A helical minibinder against a cell wall hydrolase SleB domain-containing protein

The surface this binder covers is mostly helical. One helix of the target offers a hydrophobic patch flanked by lysines and arginines, and a second adds a tyrosine and an asparagine alongside. The target is a cell wall hydrolase SleB domain-containing protein, and the 67-residue binder meets it chiefly with its own second and third helices. None of these binders has been made or tested, so structures and binding effects alike are predictions.

Target sequence: MTTTEATLLSLAIAASCMVADKMYSKEFEYITNLKLKEEKLKEEFAINDEDKIKSYIALCKRRKNCRAVAEAIYYEARSESRIGMQGVAFTILNRAMNPTRWPNTPYSVVYYKCQFSYTCDGSRKQGFKEKDKWDLANIVAYRAINRLSSDPTNGADHYYAPHRVSKPYWAKKMRKTAKLGNHVFYKS

Starting binder: MKYVEKLKKAKTKKELINVLIEIAEKHDNEKALEQFTKVILNIDKLTFEEALEKMIKGAEIVDKELQ

A model of the two together, with the target as the first chain:
Amino acid sequence: MTTTEATLLSLAIAASCMVADKMYSKEFEYITNLKLKEEKLKEEFAINDEDKIKSYIALCKRRKNCRAVAEAIYYEARSESRIGMQGVAFTILNRAMNPTRWPNTPYSVVYYKCQFSYTCDGSRKQGFKEKDKWDLANIVAYRAINRLSSDPTNGADHYYAPHRVSKPYWAKKMRKTAKLGNHVFYKS
Amino acid sequence: MKYVEKLKKAKTKKELINVLIEIAEKHDNEKALEQFTKVILNIDKLTFEEALEKMIKGAEIVDKELQ
Repeated sequence: MTTTEATLLSLAIAASCMVADKMYSKEFEYITNLKLKEEKLKEEFAINDEDKIKSYIALCKRRKNCRAVAEAIYYEARSESRIGMQGVAFTILNRAMNPTRWPNTPYSVVYYKCQFSYTCDGSRKQGFKEKDKWDLANIVAYRAINRLSSDPTNGADHYYAPHRVSKPYWAKKMRKTAKLGNHVFYKS
Repeated sequence: MKYVEKLKKAKTKKELINVLIEIAEKHDNEKALEQFTKVILNIDKLTFEEALEKMIKGAEIVDKELQ
């Protein structure tokens, strides 16, 4: 057998082994590819939580009432946990549903008589430098306004932070309904 | 019809949502944004075709303002 014949035989053997390995791999790859196609079809016809969250942020920033609630959360509670932010959101919503004392929209409640001091003291001109806190505030506001979350305050319309200020006079006349993070909530 | 044409090119719900986000970042027409909010609240229950149809209604409002 010549050197050329031995080389060709070795290549033919290697090619045959590669074909056999590929046939075994092809069965495994076929089953794997069926599973991958099934997963891709689910992805194509479903959306994940990240896509929903991105849409919540975009919609909230453009809708007047939602944006106003998100602004209040940012300036009043951006250092709080999600549940503390949710408490501020529902305080605003609960006020909006009490027309004897407050205006009847979330936007008008937030801007009512400087009750949220950031609306009157120039702080709004600083914008939203903590972008993740701003995004979280929009998510919390969107969920609250659209009833994708529930009221953690048990109907509160007032709150204060005991670690920063002494108990306000109005709290002595109101029912304590929740404590969420650093805020204590009251119903008038 | 700028946004209606973008929606008609979409092949997945994710692509529909991307067009919705683009519109919401650039436009403040309340009727359109209300329609998009309804789509998002129901997105898991809607088929792609149902979501497309409903989003086109909102996009038409915005596109007419651009003309």

The first step is Lys26→Gly + Ile43→Leu. The binder's Lys26, in helix 2, grazes the target's Arg62, while Ile43, in helix 3, rests against the target's Ile47 and Lys52. The predicted verdict is detrimental. Gly26 still grazes Arg62, but Leu43 holds no lasting contact. Either the lost packing or glycine's tendency to loosen a helix could be responsible.

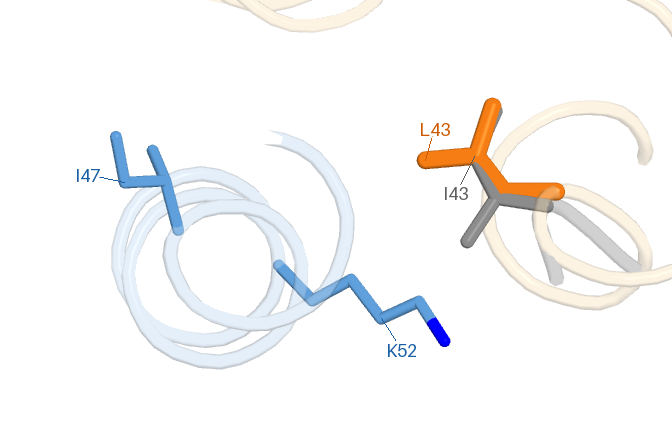
Ile43→Leu beside the target's Ile47 and Lys52, with the old side chain gray, the new one orange and target residues blue. These views use one predicted model apiece and draw its polar contacts as dashes; the text follows the consensus of the predictions, so the two can differ.

Next comes Glu34→Leu + Phe36→Ile, in helix 3, where the old side chains just brush the target's Arg63 and Leu59, respectively. Predicted binding deteriorates sharply, and the binder finds no reliable placement. Such light contacts hardly explain this, though removing an acid near an arginine, or an aromatic ring that may support the fold, could matter.

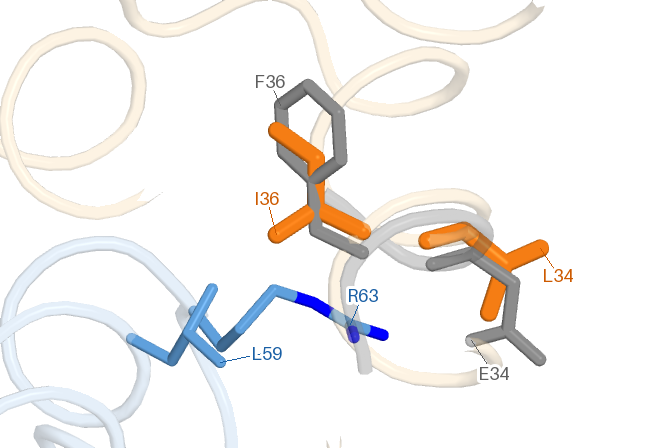
Glu34→Leu + Phe36→Ile, with the target's Leu59 and Arg63.

Asp44→Ser changes a helix 3 residue that forms a salt bridge with the target's Lys52. The variant is expected to bind far less tightly than the current lead, still the starting design. No convincing complex emerges. Serine is short and neutral, so the charge pair probably helps anchor this end of the helix.

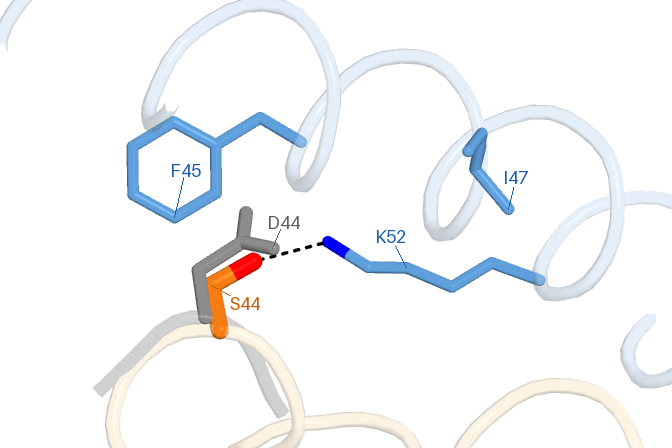
Asp44→Ser, with the target's Phe45, Ile47 and Lys52.

Lys14→Glu reverses a charge in helix 2, where the lysine lies against the target's Asp51. The modelled effect is strongly detrimental, leaving the binder's position uncertain. The new carboxylate would face Asp51, with the target's Glu43 and Glu44 nearby, making repulsion a likely cause.

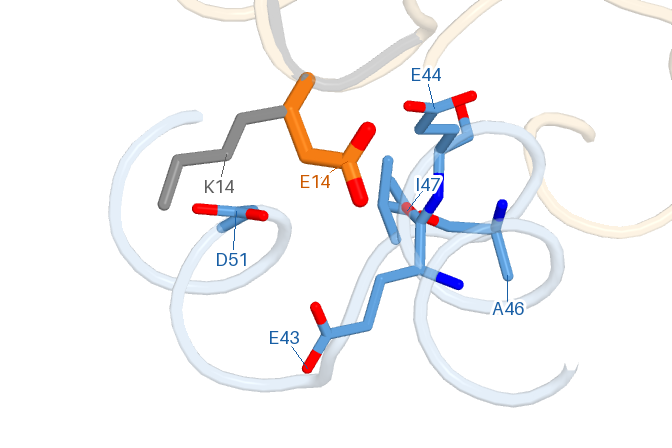
Lys14→Glu laid onto the earlier pose, with the target's Glu43, Glu44 and Asp51.

With Leu41→Trp we return to helix 3, where the leucine sits against the target's Asn146 and Leu148. Computed binding falls steeply, and no trustworthy pose remains. The rigid indole is presumably too bulky for the space beside these residues.

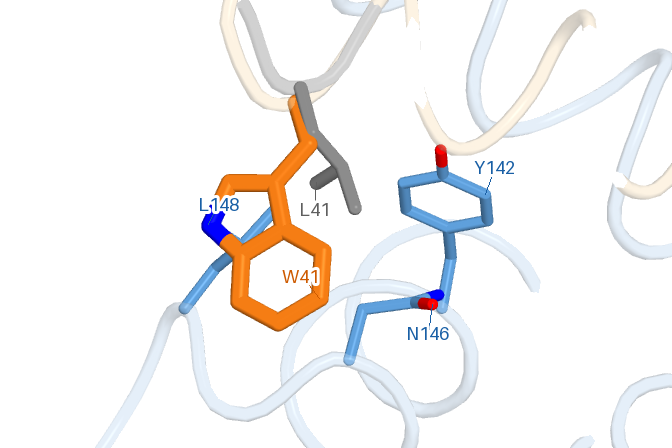
Leu41→Trp, with the target's Tyr142, Asn146 and Leu148.

The next step is Thr37→Tyr + Phe48→Tyr. Thr37, in helix 3, hydrogen-bonds to the target's Arg63 and leans on its Tyr142; Phe48, in helix 4, only skims the target's Phe45. This variant is predicted to bind much less tightly than the current lead and has no dependable pose. A large ring at 37 may disturb a close polar fit, but the two mutations cannot be separated.

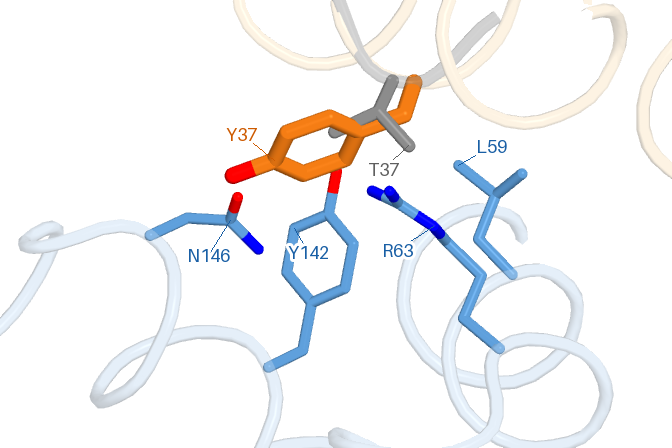
Thr37→Tyr laid onto the earlier pose, with the target's Leu59, Arg63, Tyr142 and Asn146.

Thr37→Ile alters that same partner of Arg63 and Tyr142 on its own. The prediction is heavily detrimental, again without a settled complex. Isoleucine keeps threonine's branched shape but has no hydroxyl, suggesting that this site wants a side chain able to hydrogen-bond.

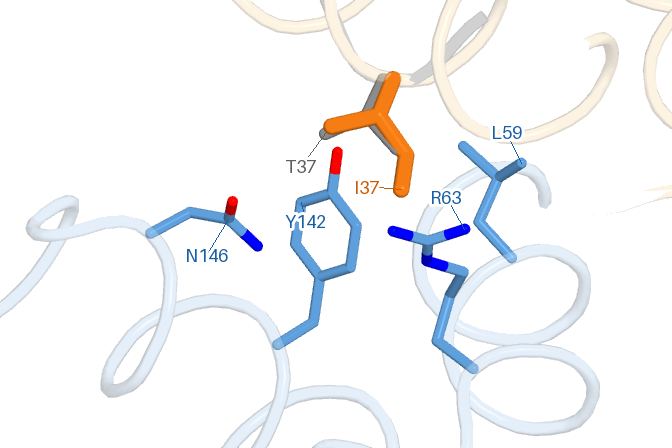
Thr37→Ile, with the target's Leu59, Arg63, Tyr142 and Asn146.

Asp28→Pro falls in the loop between helices 2 and 3, where the aspartate makes only glancing contact with the target's Arg62. Predicted binding improves, and this variant becomes the current lead. Pro28 packs against Arg62, and the binder's Leu33 gains contact with the target's Leu59. Proline probably stiffens the loop while offering a nonpolar surface to the arginine's long side chain.

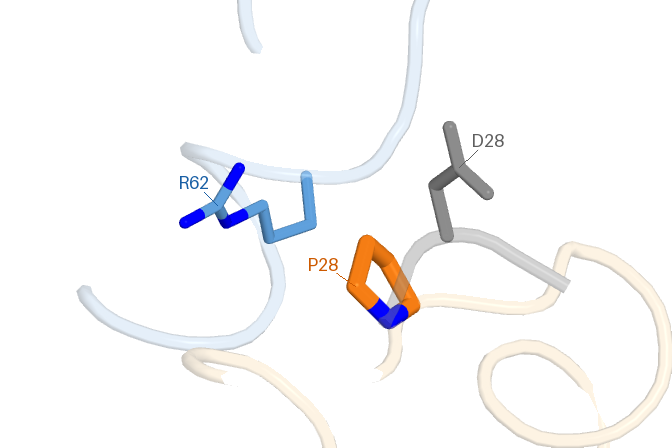
Asp28→Pro, with the target's Arg62.

Asn18→Lys changes a helix 2 residue with no persistent target contact. The variant is expected to bind more tightly than the current lead and replaces it, carrying Pro28 along. Lys18 makes no persistent contact either, and the binder's Ile43 loses touch with the target's Ile47. The contacts do not explain the gain; lysine's greater preference for helices is one possibility.

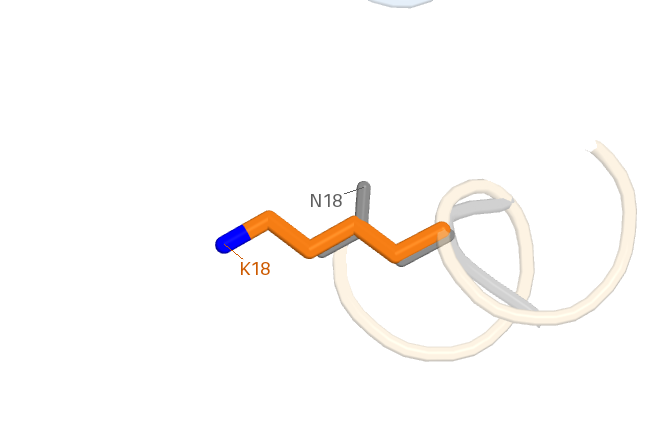
Asn18→Lys, with no target residue close enough to be drawn.

Pro28→Asp puts the original loop residue back in place of the proline lying against the target's Arg62, while keeping Lys18. The computed verdict is strongly detrimental. Asp28 once more scarcely reaches Arg62, supporting the idea that packing and loop rigidity matter more here than an opposite charge.

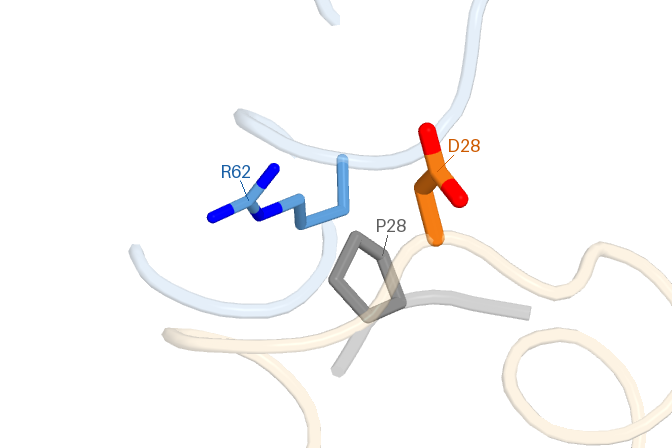
Pro28→Asp, with the target's Arg62.

Lys13→Glu reverses another helix 2 charge, at a lysine that in the current lead rests on the target's Ile47. Modelled binding deteriorates severely, with no credible placement. The target's Glu44 is nearby, so, as at position 14, an added acid is probably repelled.

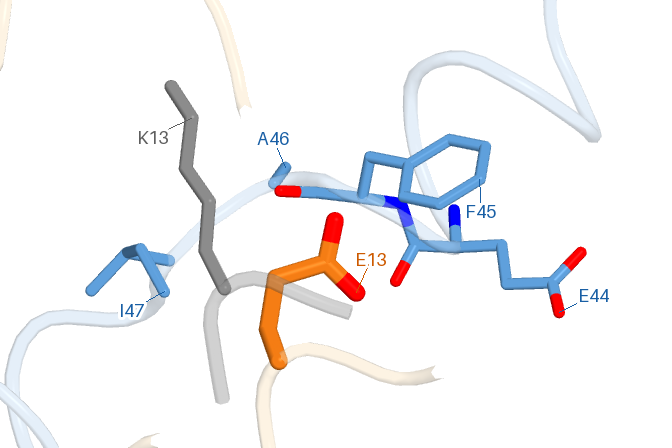
Lys13→Glu laid onto the earlier pose, with the target's Glu44, Phe45 and Ile47.

Thr37→Asn + Leu41→Val changes neighbouring turns of helix 3. Thr37 hydrogen-bonds to the target's Arg63 and touches Tyr142, while Leu41 contacts Asn146 and Leu148. The variant is predicted to bind more tightly than the current lead, and both mutations join Pro28 and Lys18. Asn37 packs against Arg63 and Tyr142 and hydrogen-bonds to Tyr142 and Asn146. Val41 lies on those last two, and the binder's Ile40 now reaches Tyr142 as well. The binder gives up Lys13's contact with Ile47 and Glu30's salt bridge to Arg63. An amide that both donates and accepts hydrogen bonds, next to a smaller hydrophobe, may seat the helix better, though neither mutation can be credited alone.

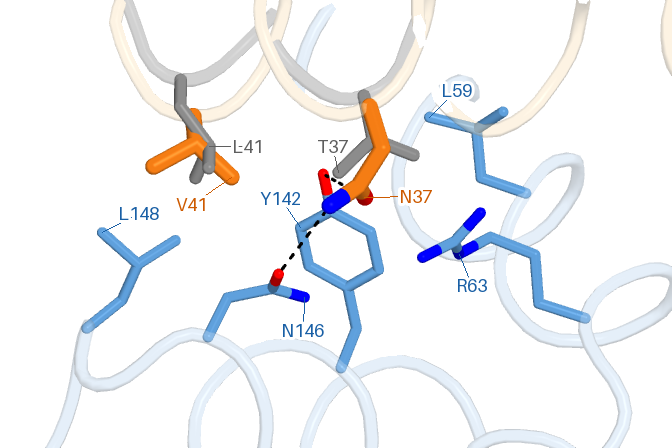
Thr37→Asn + Leu41→Val, with the target's Arg63, Tyr142, Asn146 and Leu148.

Glu34→Tyr + Ile40→Phe also lies in helix 3. Glu34 brushes the target's Arg63, while Ile40 sits centrally against its Ser55, Tyr56, Leu59 and Tyr142. The pair is predicted to be very detrimental. Tyr34 remains peripheral, and Phe40 keeps the isoleucine's partners and adds Lys52, but the binder's Val41 loses Tyr142 and its Ile43 loses Lys52. The larger ring may lift its neighbours away, although losing the acid at 34 could also contribute.

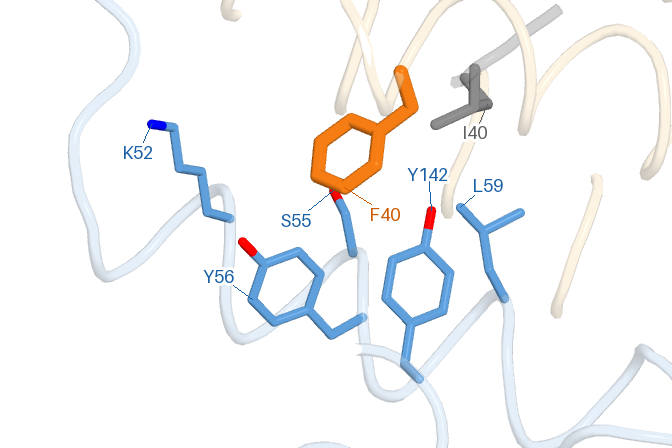
Ile40→Phe, with the target's Lys52, Ser55, Tyr56, Leu59 and Tyr142.

Phe36→Leu replaces the helix 3 ring that skims the target's Leu59. Computed binding remains comparable, and the current lead stays. Leu36 skims Leu59 too, while the binder's Ile40 and Val41 slip off Tyr142. An aromatic ring thus seems dispensable here, so the earlier loss with Glu34→Leu + Phe36→Ile may reflect the missing acid or isoleucine's branching.

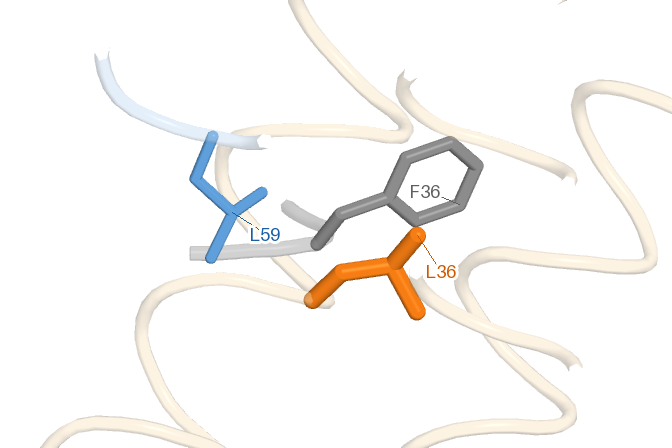
Phe36→Leu, with the target's Leu59.

Leu33→Tyr alters a helix 3 residue nestled against the target's Arg62 and Arg63. The variant is expected to bind far less tightly than the current lead. Tyr33 contacts Leu59 and Arg62 but not Arg63, and the binder's Ile21, Pro28 and Asn37 lose their packing with Ala58, Arg62 and Arg63, respectively. The ring seems to wedge apart a site that fits leucine closely.

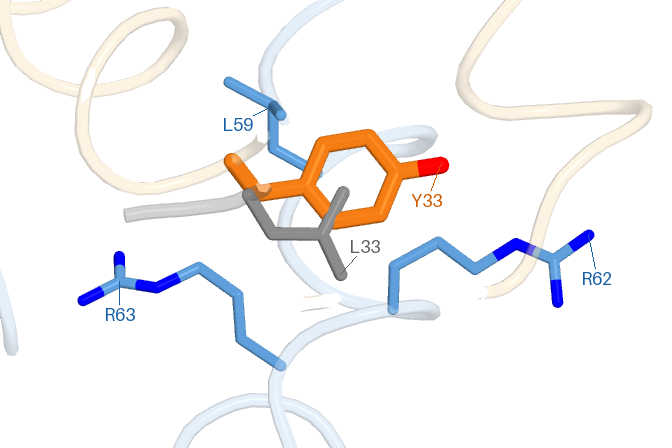
Leu33→Tyr, with the target's Leu59, Arg62 and Arg63.

Lys14→Val + Leu33→Ile changes the binder's contact with the target's Asp51 together with its contact with Arg62 and Arg63. The modelled outcome is strongly detrimental. The binder adopts a different pose, with Val14 against the target's Leu41 and Lys42 and Ile33 against its Tyr30. Losing the positive charge or reshaping the side chain at 33 could each undermine the original arrangement.

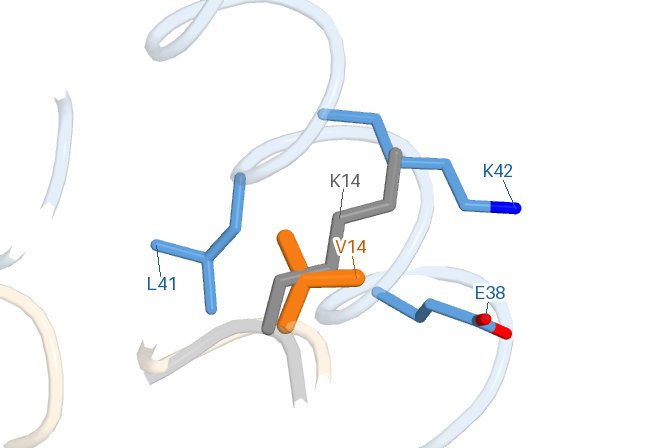
Lys14→Val with the old binder laid onto the new pose, beside the target's Glu38, Leu41 and Lys42.

Ile21→Val trims a helix 2 side chain that lies across the target's Lys54, Ser55 and Ala58. Predicted binding is about unchanged, and the current lead is kept. Val21 retains all three partners, although the binder's Val41 loses Tyr142. The extra carbon of isoleucine apparently adds little.

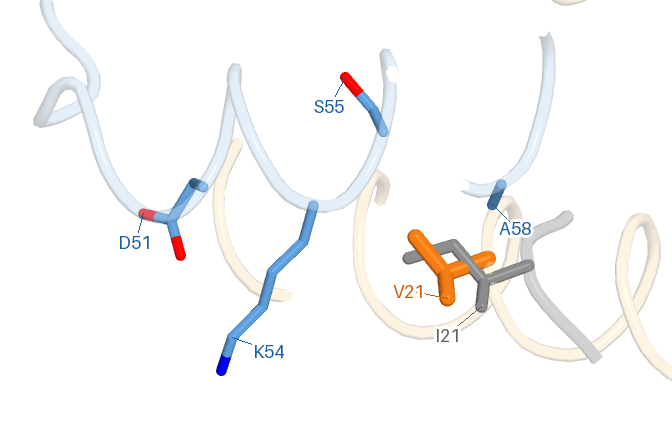
Ile21→Val, with the target's Lys54, Ser55 and Ala58.

Asn37→Trp replaces the helix 3 amide that touches the target's Arg63 and hydrogen-bonds to Tyr142 and Asn146. The variant is predicted to bind less tightly than the current lead. Trp37 spreads across the target's Leu59, Arg63, Cys66, Tyr142, Ile145 and Asn146, hydrogen-bonding to Asn146 and, through backbone, to Tyr142, with which the binder's Val41 also gains a backbone hydrogen bond. Yet the binder's Ile21 and Ala24 both leave the target's Ala58. The added bulk probably tips helix 2 away, costing more than the new contacts return.

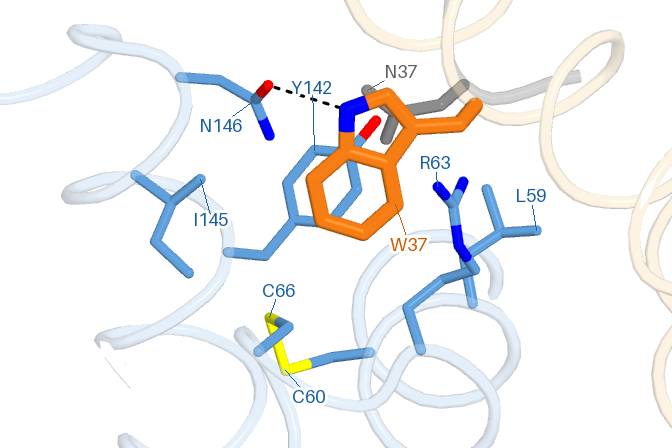
Asn37→Trp, with the target's Leu59, Arg63, Cys66, Tyr142, Ile145 and Asn146.

The best design overall carries Asn18→Lys + Asp28→Pro + Thr37→Asn + Leu41→Val. It is predicted to bind far better than the starting binder, with a confidently modelled interface.

Final binder: MKYVEKLKKAKTKKELIKVLIEIAEKHPNEKALEQFNKVIVNIDKLTFEEALEKMIKGAEIVDKELQ

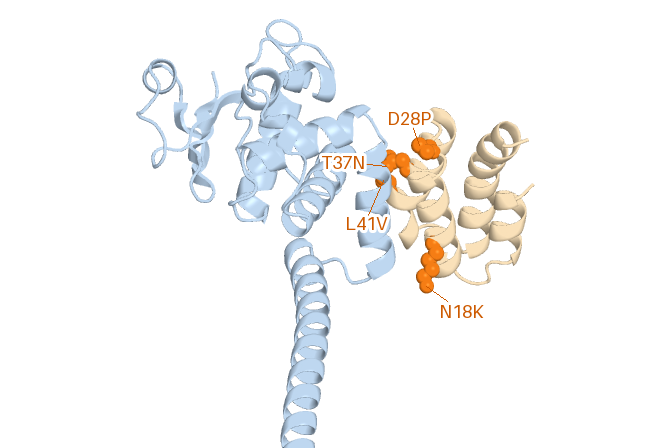
The whole final complex, with the target pale blue, the binder pale orange and the side chains that differ from the start as orange spheres.

For this target, the predictions favor a close fit by moderately sized side chains. At the centre, the binder's Leu20 and Ile40 cover the target's Leu59, with isoleucine or valine at 21 against Lys54, Ser55 and Ala58. The target's Arg62 is held by Pro28 and Leu33, and by backbone hydrogen bonds involving the binder's Ala24 and Glu25. Facing the target's Tyr142 and Asn146, the favored pairing is a small hydrogen-bonding residue at 37 and a compact hydrophobe at 41, best seen with asparagine and valine. The target's Lys52 is best met by the binder's Asp44 and Ile43, and its acidic stretch around Glu44 and Asp51 by lysines at 13 and 14. Lys18 is favored too, for reasons the contacts leave open.

The predictions argue against acids at binder positions 13 and 14, aspartate at 28, loss of the charge at 44, and a purely nonpolar residue at 37. They also disfavor large aromatics at 33, 37 and 41, and possibly at 40: a side chain that touches more of this target can still give weaker predicted binding if its neighbours lose their hold.